Substitutions in a minibinder against a Tepidiphilus response regulator

The target is a Fis family bacterial regulatory protein with a response regulator receiver domain, from Tepidiphilus.

Target sequence: MPRALLIDDEPDLRTLLTLALHRHGWQADAVGDCAGARRVLDDTATPYHLILTDLRLPDGNGLDLVRHARERRPLTPVVVLTAYGDIDTAVQAVKLGAHDFLTKPLRIERLAQLLEGFAQCPPDQDAPVDPAALRAALERNRWNQSRTARELGWTLAKLRYWMQRLGLTQ

Starting binder sequence: NIEEDIKLLKKFLKSLAKRHPEYREEIEEALAKHEDSGADSEKYFKDLLSAFAKIFRNPDIQELIKQFFQ

The predicted pose of the binder on its target:
């Protein structure tokens, strides 16, 4: 069962997001500040398929937390939760390696699309993928993703994950 | 697992009743319904959410609650 880490300082929002994740077949751990988040990120005994984090936390700036998460869990995607007024900071987080951002108030449809995509690509699997070998497979299949995934014996979600991770575009 | 979600929501509502005494009676009434609701856990879950929806002024929270009723 896929597991997410929620990082947001509003306890009522943490509870409701946990319930939303449960209804989509995910487990969730939730923390309310940077110190708690760092402790969980540093304890690699619990693998996460996704990190959802606010950038405004009571004890620090979430950009440093995004950087820390990318260092400690380089295969775990990070998605930023942002209010409308914080979109410039969310773009900075994406430039630091966050996978995407979602605006508040959260739309369940948008969350469900993210969860479906990340549930198929557990971050702790397999030896590192060779970018040149993946590019060659894409070129052999004329960049048809479904055919490339079948050739490699991968799910389509795994192929899309590694294409994005390695920056491979046609 | 709806039963785990009900337990989490009940714990949260008990905390909320302490923080908002003006809604304590409504919250406690909703919590008591669990023992009387019978087998329909999904309906009980939605009744609990409805009981505290009026307390929240945070639009992020209200939007999430609204989506649970769809």
């Amino acid at each position: 069962m896929p597991r997410a880490l929620l990082i947001d300082d509003e306890p009522d929002l943490r509870t409701l997001l946990t319930l939303a994740l449960h209804r989509h077949g995910w487990q969730a751990d939730a923390v309310g500040d940077c110190a708690g988040a760092r402790r969980v990120l540093d304890d690699t005994a619990t693998p996460y398929h996704l990190i959802l984090t606010d950038l405004r936390l009571p004890d620090g700036n979430g950009l440093d937390l995004v950087r820390h998460a990318r260092e400690r869990r380089p295969l775990t995607p990070v998605v930023v939760l942002t209010a409308y007024g914080d979109i410039d900071t969310a773009v900075q987080a994406v430039k630091l390696g966050a996978h995407d951002f979602l605006t508040k108030p959260l739309r369940i449809e948008r969350l469900a699309q993210l969860l479906e995509g990340f549930a198929q690509c557990p971050p702790d699997q397999d030896a590192p993928v060779d970018p040149a070998a993946l590019r060659a497979a894409l070129e052999r299949n004329r960049w048809n993703q479904s055919r490339t995934a079948r050739e490699l014996g991968w799910t389509l979600a795994k192929l899309r994950y590694w294409m994005q991770r390695l920056g491979l575009t046609q | 697992n709806i039963e785990e979600d009900i337990k989490l929501l009940k714990k949260f509502l008990k905390s909320l009743a302490k923080r908002h005494p003006e809604y304590r009676e409504e919250i406690e009434e909703a919590l008591a319904k669990h023992e009387d609701s019978g087998a329909d856990s999904e309906k009980y879950f939605k009744d609990l959410l409805s009981a505290f929806a009026k307390i929240f002024r945070n639009p992020d929270i209200q939007e999430l609650i609204k989506q649970f009723f769809q």

All structures, and the effect of every substitution on binding, are inferred from computational predictions rather than measured.

In step 1, when Asp5Glu + Phe45Tyr + Phe56Met + Ile61Val is made in the starting binder, predicted binding goes down. Originally, binder Asp5 hydrogen-bonds to target His22, Phe45 rests on target Leu19, Phe56 meets target Asp12, and Ile61 lies against target Asp12, Leu13 and Leu16. The variant cannot be placed reliably on the target, so contacts cannot explain why these conservative changes cost binding. The starting sequence remains the working design.

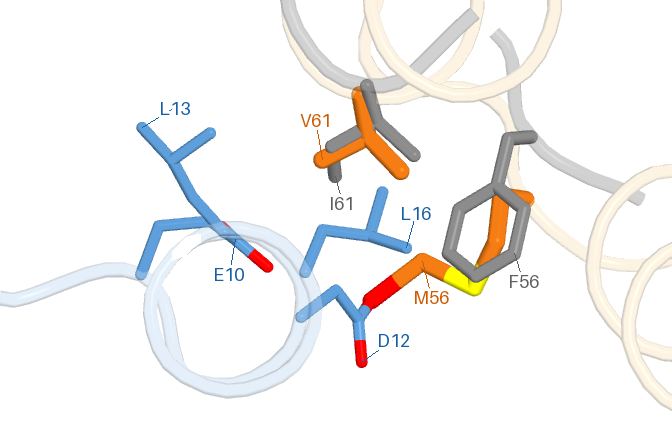
Binder Ile61Val and Phe56Met with target Glu10, Asp12, Leu13 and Leu16, showing old side chains in gray, new ones in orange and target residues in blue. Throughout, dashed lines are the polar contacts of just the one model drawn; a bond that most other predictions lack is treated as absent in the text.

In step 2, the effect of Ser15Arg + Phe56Val + Phe69Leu is to improve predicted binding. Binder positions 15 and 69 make no persistent target contact before or after. In the binder loop, Val56 only grazes target Asp12, where phenylalanine had packed; withdrawing a bulky ring may leave that carboxylate better hydrated, although the substitution is not tested alone. Elsewhere, binder Phe68 gains contact with target Leu16 and Ile108, while binder Arg19 loses its salt bridge to target Asp12 and binder Ile61 and Leu64 lose some packing. All three substitutions are carried forward.

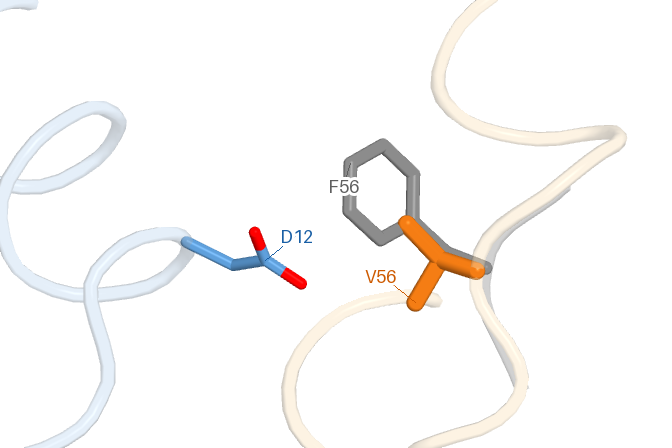
Binder Phe56Val beside target Asp12.

In the Glu25Lys variant of step 3, binding is predicted to be about as strong as in the working design. Position 25 lies in binder helix 2, and neither side chain engages the target, which probably explains why reversing the charge matters so little. Glu25 is retained.

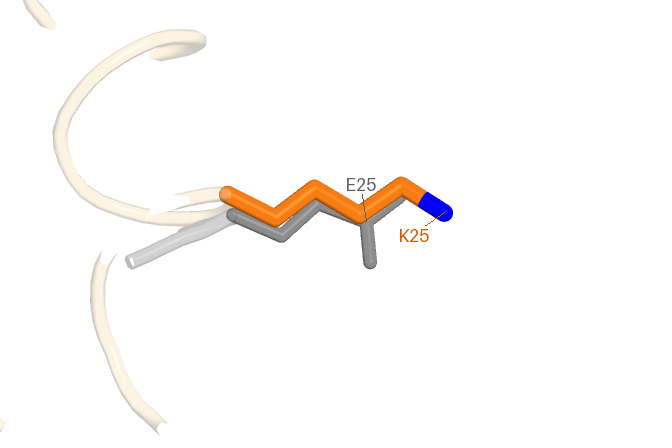
Binder Glu25Lys, with no target residue near enough to be drawn.

For step 4, consider Ile61Asn. Relative to the working design, predicted affinity is raised. In binder helix 4, the isoleucine lies against target Asp12 and Leu13, whereas the asparagine sits against target Leu16. A small polar amide plausibly suits this boundary between acidic and nonpolar surface better than a branched hydrocarbon does. The gain belongs to this substitution alone, and Asn61 joins the working design.

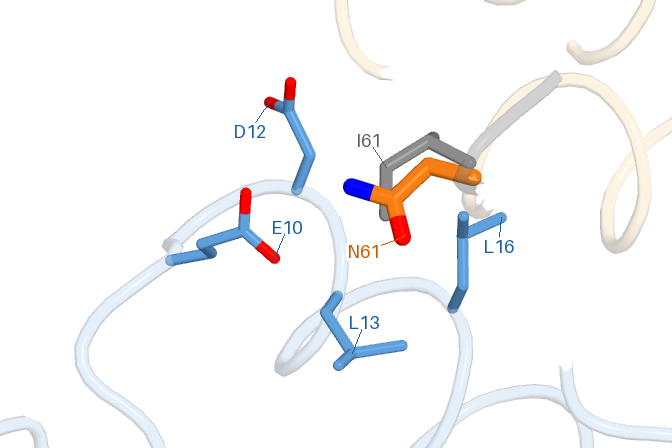
Binder Ile61Asn with target Glu10, Asp12, Leu13 and Leu16.

In step 5, Leu8Trp + Val56Asn + Gln67Asp is predicted to be strongly detrimental to binding. Binder Trp8 extends the helix 1 contact with target Thr18 and Leu19 to Thr15 and His22, and binder Asn56 hydrogen-bonds to target Asp12. In helix 4, binder Gln67 hydrogen-bonds to the backbone of target Leu106 and Ile108; the shorter aspartate gives up the Leu106 bond while gaining a salt bridge to target Arg107. That lost bond or the bulk of tryptophan may outweigh the added contacts. None of the substitutions is kept.

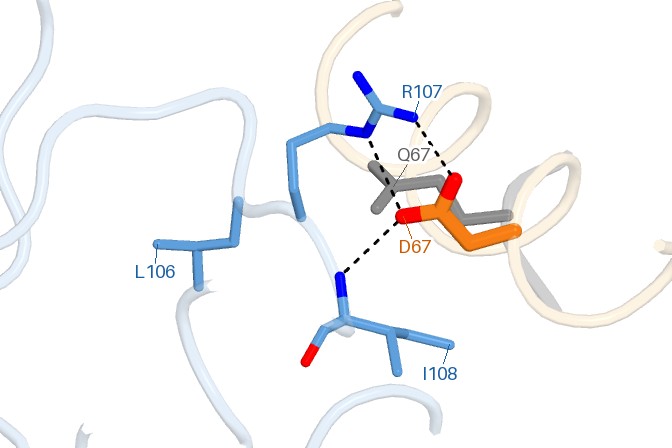
Binder Gln67Asp with target Leu106, Arg107 and Ile108.

With the working design as the baseline, Phe12Ala + Tyr23Arg + Phe45Tyr + Asp60Asn in step 6 leaves predicted affinity about level. Binder Phe12 covers target Pro11, Asp12 and Thr15, of which alanine reaches only Thr15. Binder Tyr45 just brushes target Leu19, Asn60 keeps target Lys104 but loses Pro105, and binder position 23 stays off the interface. Binder Gln67 also loses its backbone bonds. New packing of helix 1 against target Thr15, Leu19 and His22 may compensate for these losses. The working design is unchanged.

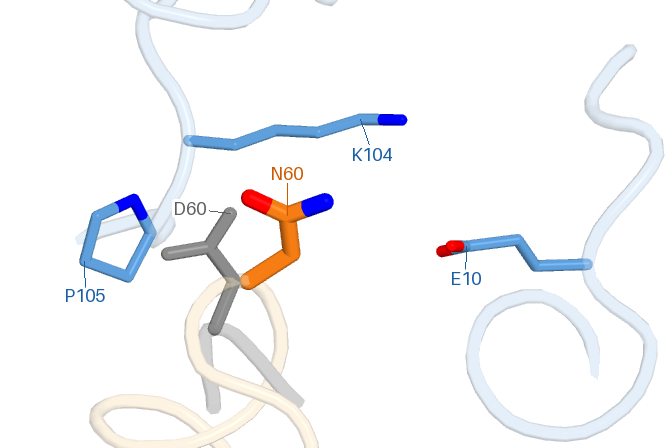
Binder Asp60Asn with target Glu10, Lys104 and Pro105.

In step 7, when Asp5Asn + Phe45Tyr + Asp60Glu + Phe68Leu is introduced, predicted binding falls sharply. In the working design, Asp5 bonds to target His22, Phe45 meets target Leu19, Asp60 lies against target Lys104 and Pro105, and Phe68 covers target Leu19, Ala20 and Ile108. The variant has no dependable bound arrangement, so the loss cannot be traced to a particular contact. It is discarded.

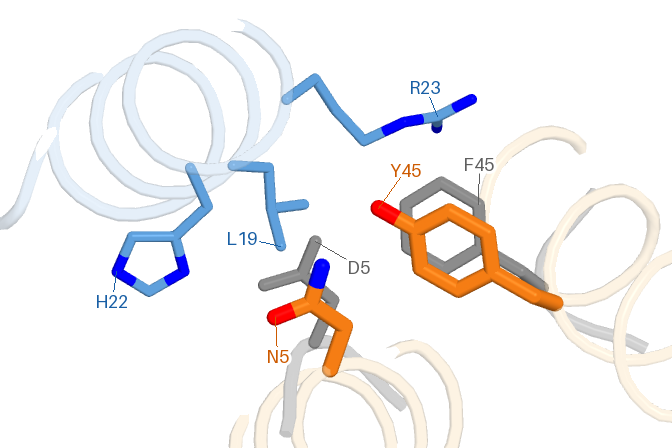
Binder Asp5Asn and Phe45Tyr, laid onto the earlier design's pose, with target Leu19, His22 and Arg23.

In step 8, the effect of Phe12Met + Asn58His + Leu64Asn is to reduce predicted binding greatly. The substitutions replace the ring over target Pro11, Asp12 and Thr15, the loop amide that hydrogen-bonds to target Glu10, and the leucine against target Leu16 and Ile108. A polar residue at binder position 64 would be a poor partner for those aliphatic side chains, but the modelled complex is too uncertain to confirm this. The working design stands.

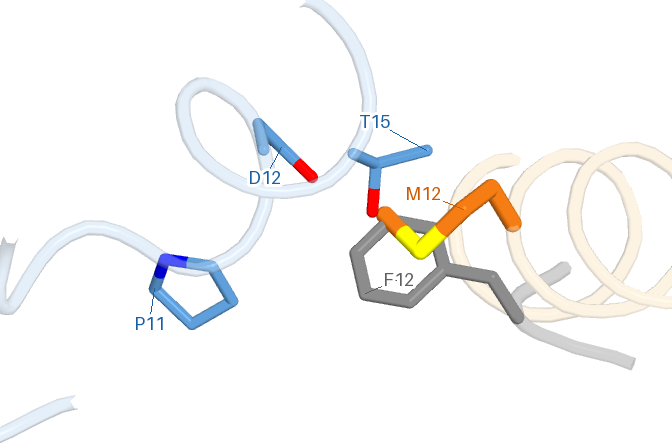
Binder Phe12Met with target Pro11, Asp12 and Thr15.

In the Phe68Leu variant of step 9, modelled binding is stronger than in the working design. Near the end of binder helix 4, leucine keeps the contacts with target Ala20 and Ile108, exchanges target Leu19 for Leu16, and adds a backbone hydrogen bond to target Arg23. The smaller side chain may let the helix end settle more closely. Leu68 is adopted. It also appears in step 7, which suggests that the loss there arises from the accompanying substitutions or from the combination.

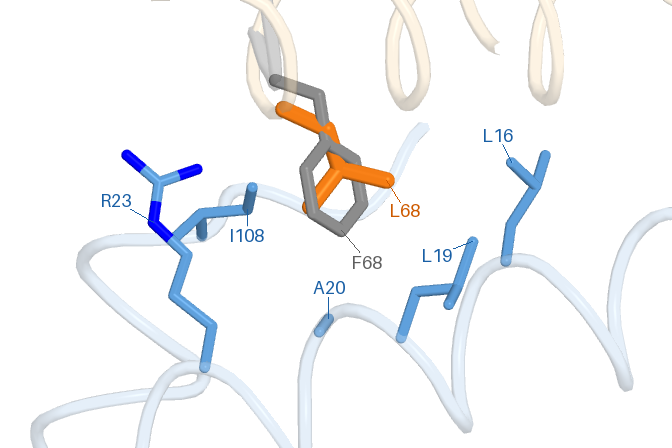
Binder Phe68Leu with target Leu16, Leu19, Ala20, Arg23 and Ile108.

For step 10, consider Leu8Tyr + Leu64Phe + Gln67Glu. Predicted affinity is lowered substantially. Binder Tyr8 adds contact with target Thr15, and Phe64 spreads beyond target Leu16 and Ile108 to Leu17, Ala20 and Leu106. Binder Glu67 forms a salt bridge with target Arg107 but loses the bond to the target Leu106 backbone, consistent with a carboxylate lacking the hydrogen-bond donor of an amide. As in step 5, larger rings and an acid at position 67 give more contacts and a poorer prediction, with their separate effects unresolved. The variant is dropped.

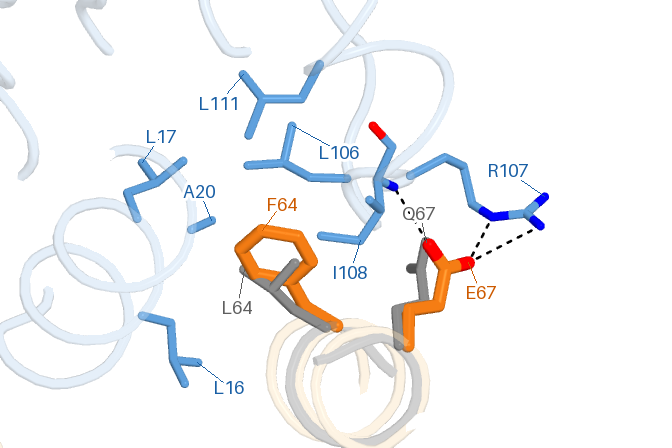
Binder Leu64Phe and Gln67Glu with target residues including Leu16, Leu106, Arg107 and Ile108.

In step 11, Arg15Ser + Val56Phe + Asn61Ile + Leu68Phe is computed to be highly detrimental to binding. It restores the starting sequence except for binder Leu69, returning bulkier nonpolar residues to positions facing target Asp12, Leu16 and Ala20. No trustworthy complex emerges from which to read new contacts. The result agrees with steps 4 and 9 and indicates that Leu69 alone cannot sustain the earlier gains. The reversions are not kept.

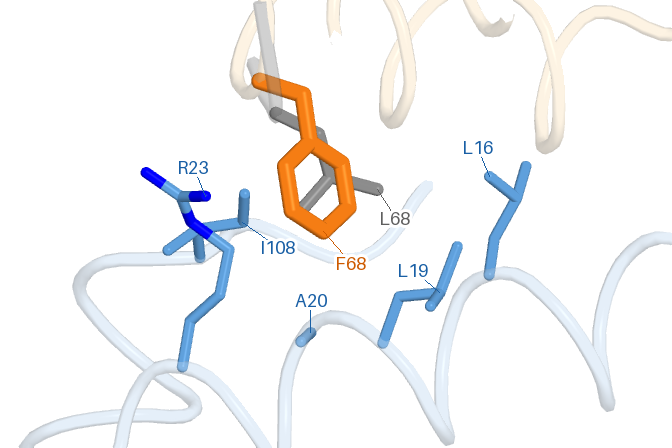
Binder Leu68Phe with target Leu16, Leu19, Ala20, Arg23 and Ile108.

Against the working design as baseline, Glu4Met + Leu8Ile + Phe45Tyr + Ala53Leu in step 12 raises predicted affinity. Binder Met4 just reaches target His22, where glutamate made no lasting contact. Binder Ile8 replaces firm packing on target Thr18 and Leu19 with light contact across Thr15, Thr18, Leu19 and His22. In binder helix 3, Tyr45 stays on target Leu19 and position 53 remains off the interface; elsewhere, binder Leu68 loses contact with target Leu16. These contacts do not readily explain the gain, and altered packing within the binder is one possibility. All four substitutions enter the working design.

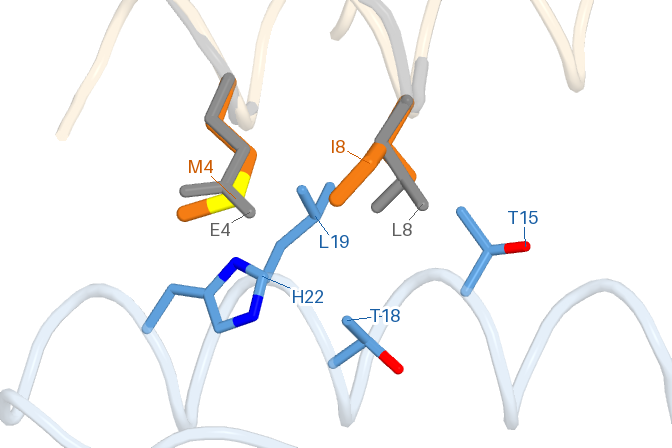
Binder Leu8Ile and Glu4Met with target Thr15, Thr18, Leu19 and His22.

In the Leu16His + Ala51Val + Arg57Lys variant of step 13, expected binding is about as strong as in the working design. Binder His16 hydrogen-bonds to target Asp12 from a previously unengaged helix 1 position, while binder positions 51 and 57 remain out of contact. Binder Asn61, which in the working design now hydrogen-bonds to target Glu10, loses that bond, so one polar interaction may simply offset another. The substitutions are not adopted.

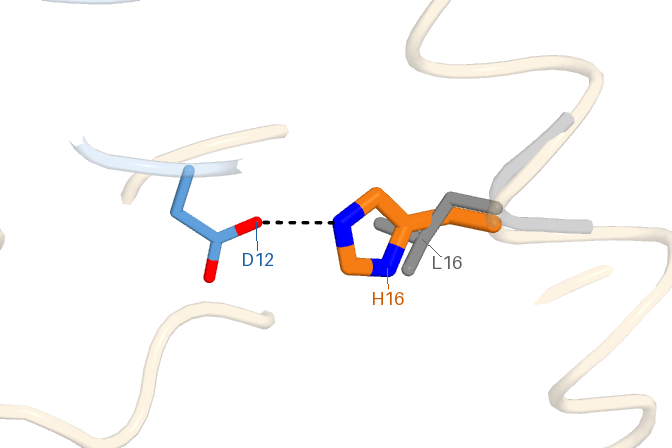
Binder Leu16His beside target Asp12.

In step 14, when Met4Thr + Asp60Phe + Ile65Val is made, predicted binding drops steeply. Each position keeps its partners: Thr4 grazes target His22, Phe60 lies on target Lys104 and Pro105, and Val65 meets target Leu16. Binder Leu68 even gains contact with target Leu19, so the contact pattern does not account for the loss. An aromatic ring in place of an acid beside the lysine, or thinner packing from valine, could contribute. The working design is retained.

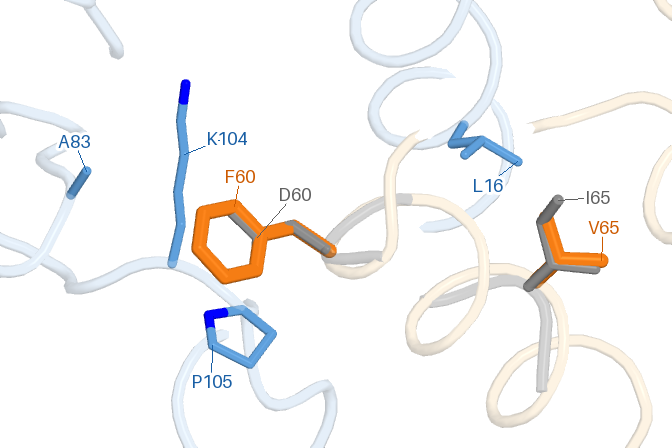
Binder Asp60Phe and Ile65Val with target Leu16, Ala83, Lys104 and Pro105.

In step 15, the effect of Asp5Trp + Phe12Arg + Gln67Leu is to reduce computed binding markedly. Binder Trp5 still lies on target Leu19 and His22 but lacks the hydrogen bond to the histidine. Binder Arg12 turns packing against target Asp12 into a salt bridge. Binder Leu67 meets target Ala20 and Ile108 and makes a backbone bond to target Arg23, but its side chain cannot hydrogen-bond to the target backbone as glutamine does. The bond from binder Asn58 to target Glu10 also disappears. The lost polar interactions plausibly outweigh the new ones, and the variant is set aside.

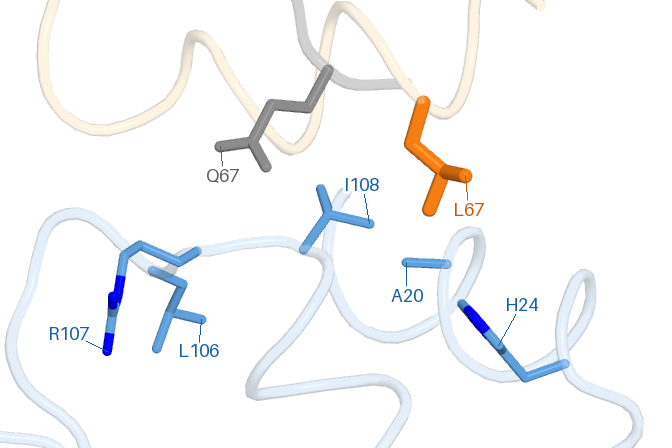
Binder Gln67Leu with target Ala20, His24, Leu106, Arg107 and Ile108.

In step 16, Phe12Ile + Leu49Ala + Phe52Leu + Leu68Met is predicted to be severely detrimental to binding. Beforehand, binder Phe12 covers target Pro11, Asp12 and Thr15, Leu49 skims target Leu19, Phe52 rests on target Asp12 and Leu16, and Leu68 meets target Ala20 and Ile108. Shrinking several nonpolar residues together may undermine the interface or the binder core, although the variant's placement is too uncertain to show either. It is not carried forward.

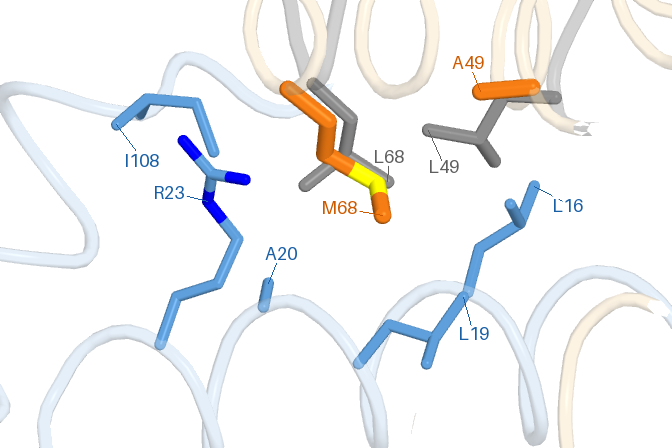
Binder Leu68Met and Leu49Ala with target Leu16, Leu19, Ala20, Arg23 and Ile108.

The best design is that of step 12, which carries Glu4Met + Leu8Ile + Ser15Arg + Phe45Tyr + Ala53Leu + Phe56Val + Ile61Asn + Phe68Leu + Phe69Leu. It is predicted to bind far better than the starting binder, with a confidently modelled interface.

Final binder sequence: NIEMDIKILKKFLKRLAKRHPEYREEIEEALAKHEDSGADSEKYYKDLLSAFLKIVRNPDNQELIKQLLQ

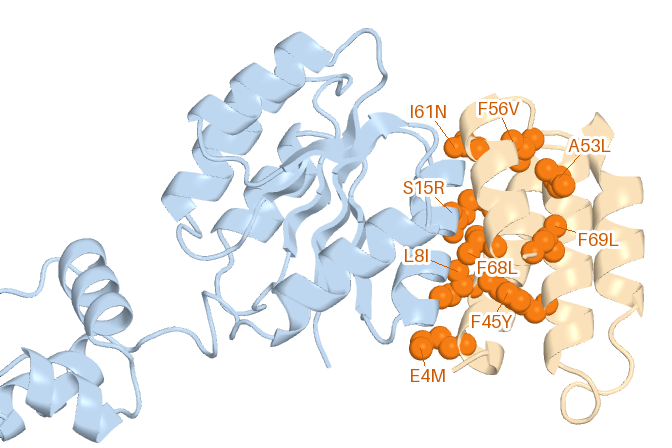
The final complex, with the target in pale blue, the binder in pale orange and side chains that differ from the start as orange spheres.

The predictions favor a binder that covers target Leu16, Ala20 and Ile108 with medium-sized aliphatic side chains, here Leu64, Ile65 and Leu68 of helix 4, with leucine preferred to phenylalanine at position 68. Binder aromatics complete the packing: Phe12 over target Pro11, Asp12 and Thr15, Tyr45 on target Leu19, and Phe52 on target Asp12 and Leu16. Around this patch, the favored residues are polar. Binder Asp5 hydrogen-bonds to target His22, Asn58 and Asn61 to target Glu10, and Gln67 to the backbone of target Leu106 and Ile108, while binder Asp60 and Glu63 lie along the target Lys104–Pro105 segment.

Only the gains from binder Asn61 and Leu68 are isolated by single substitutions. The other preferences are inferred from grouped changes, and step 6 suggests that some lost contacts can be compensated. With that caveat, the predictions argue against large aromatics at binder positions 5, 8, 60 and 64, a polar residue at 64, an acid or leucine in place of Gln67, and trimming several nonpolar residues at once. They favor side chains whose size and polarity match the local surface over those that merely add contacts or a salt bridge.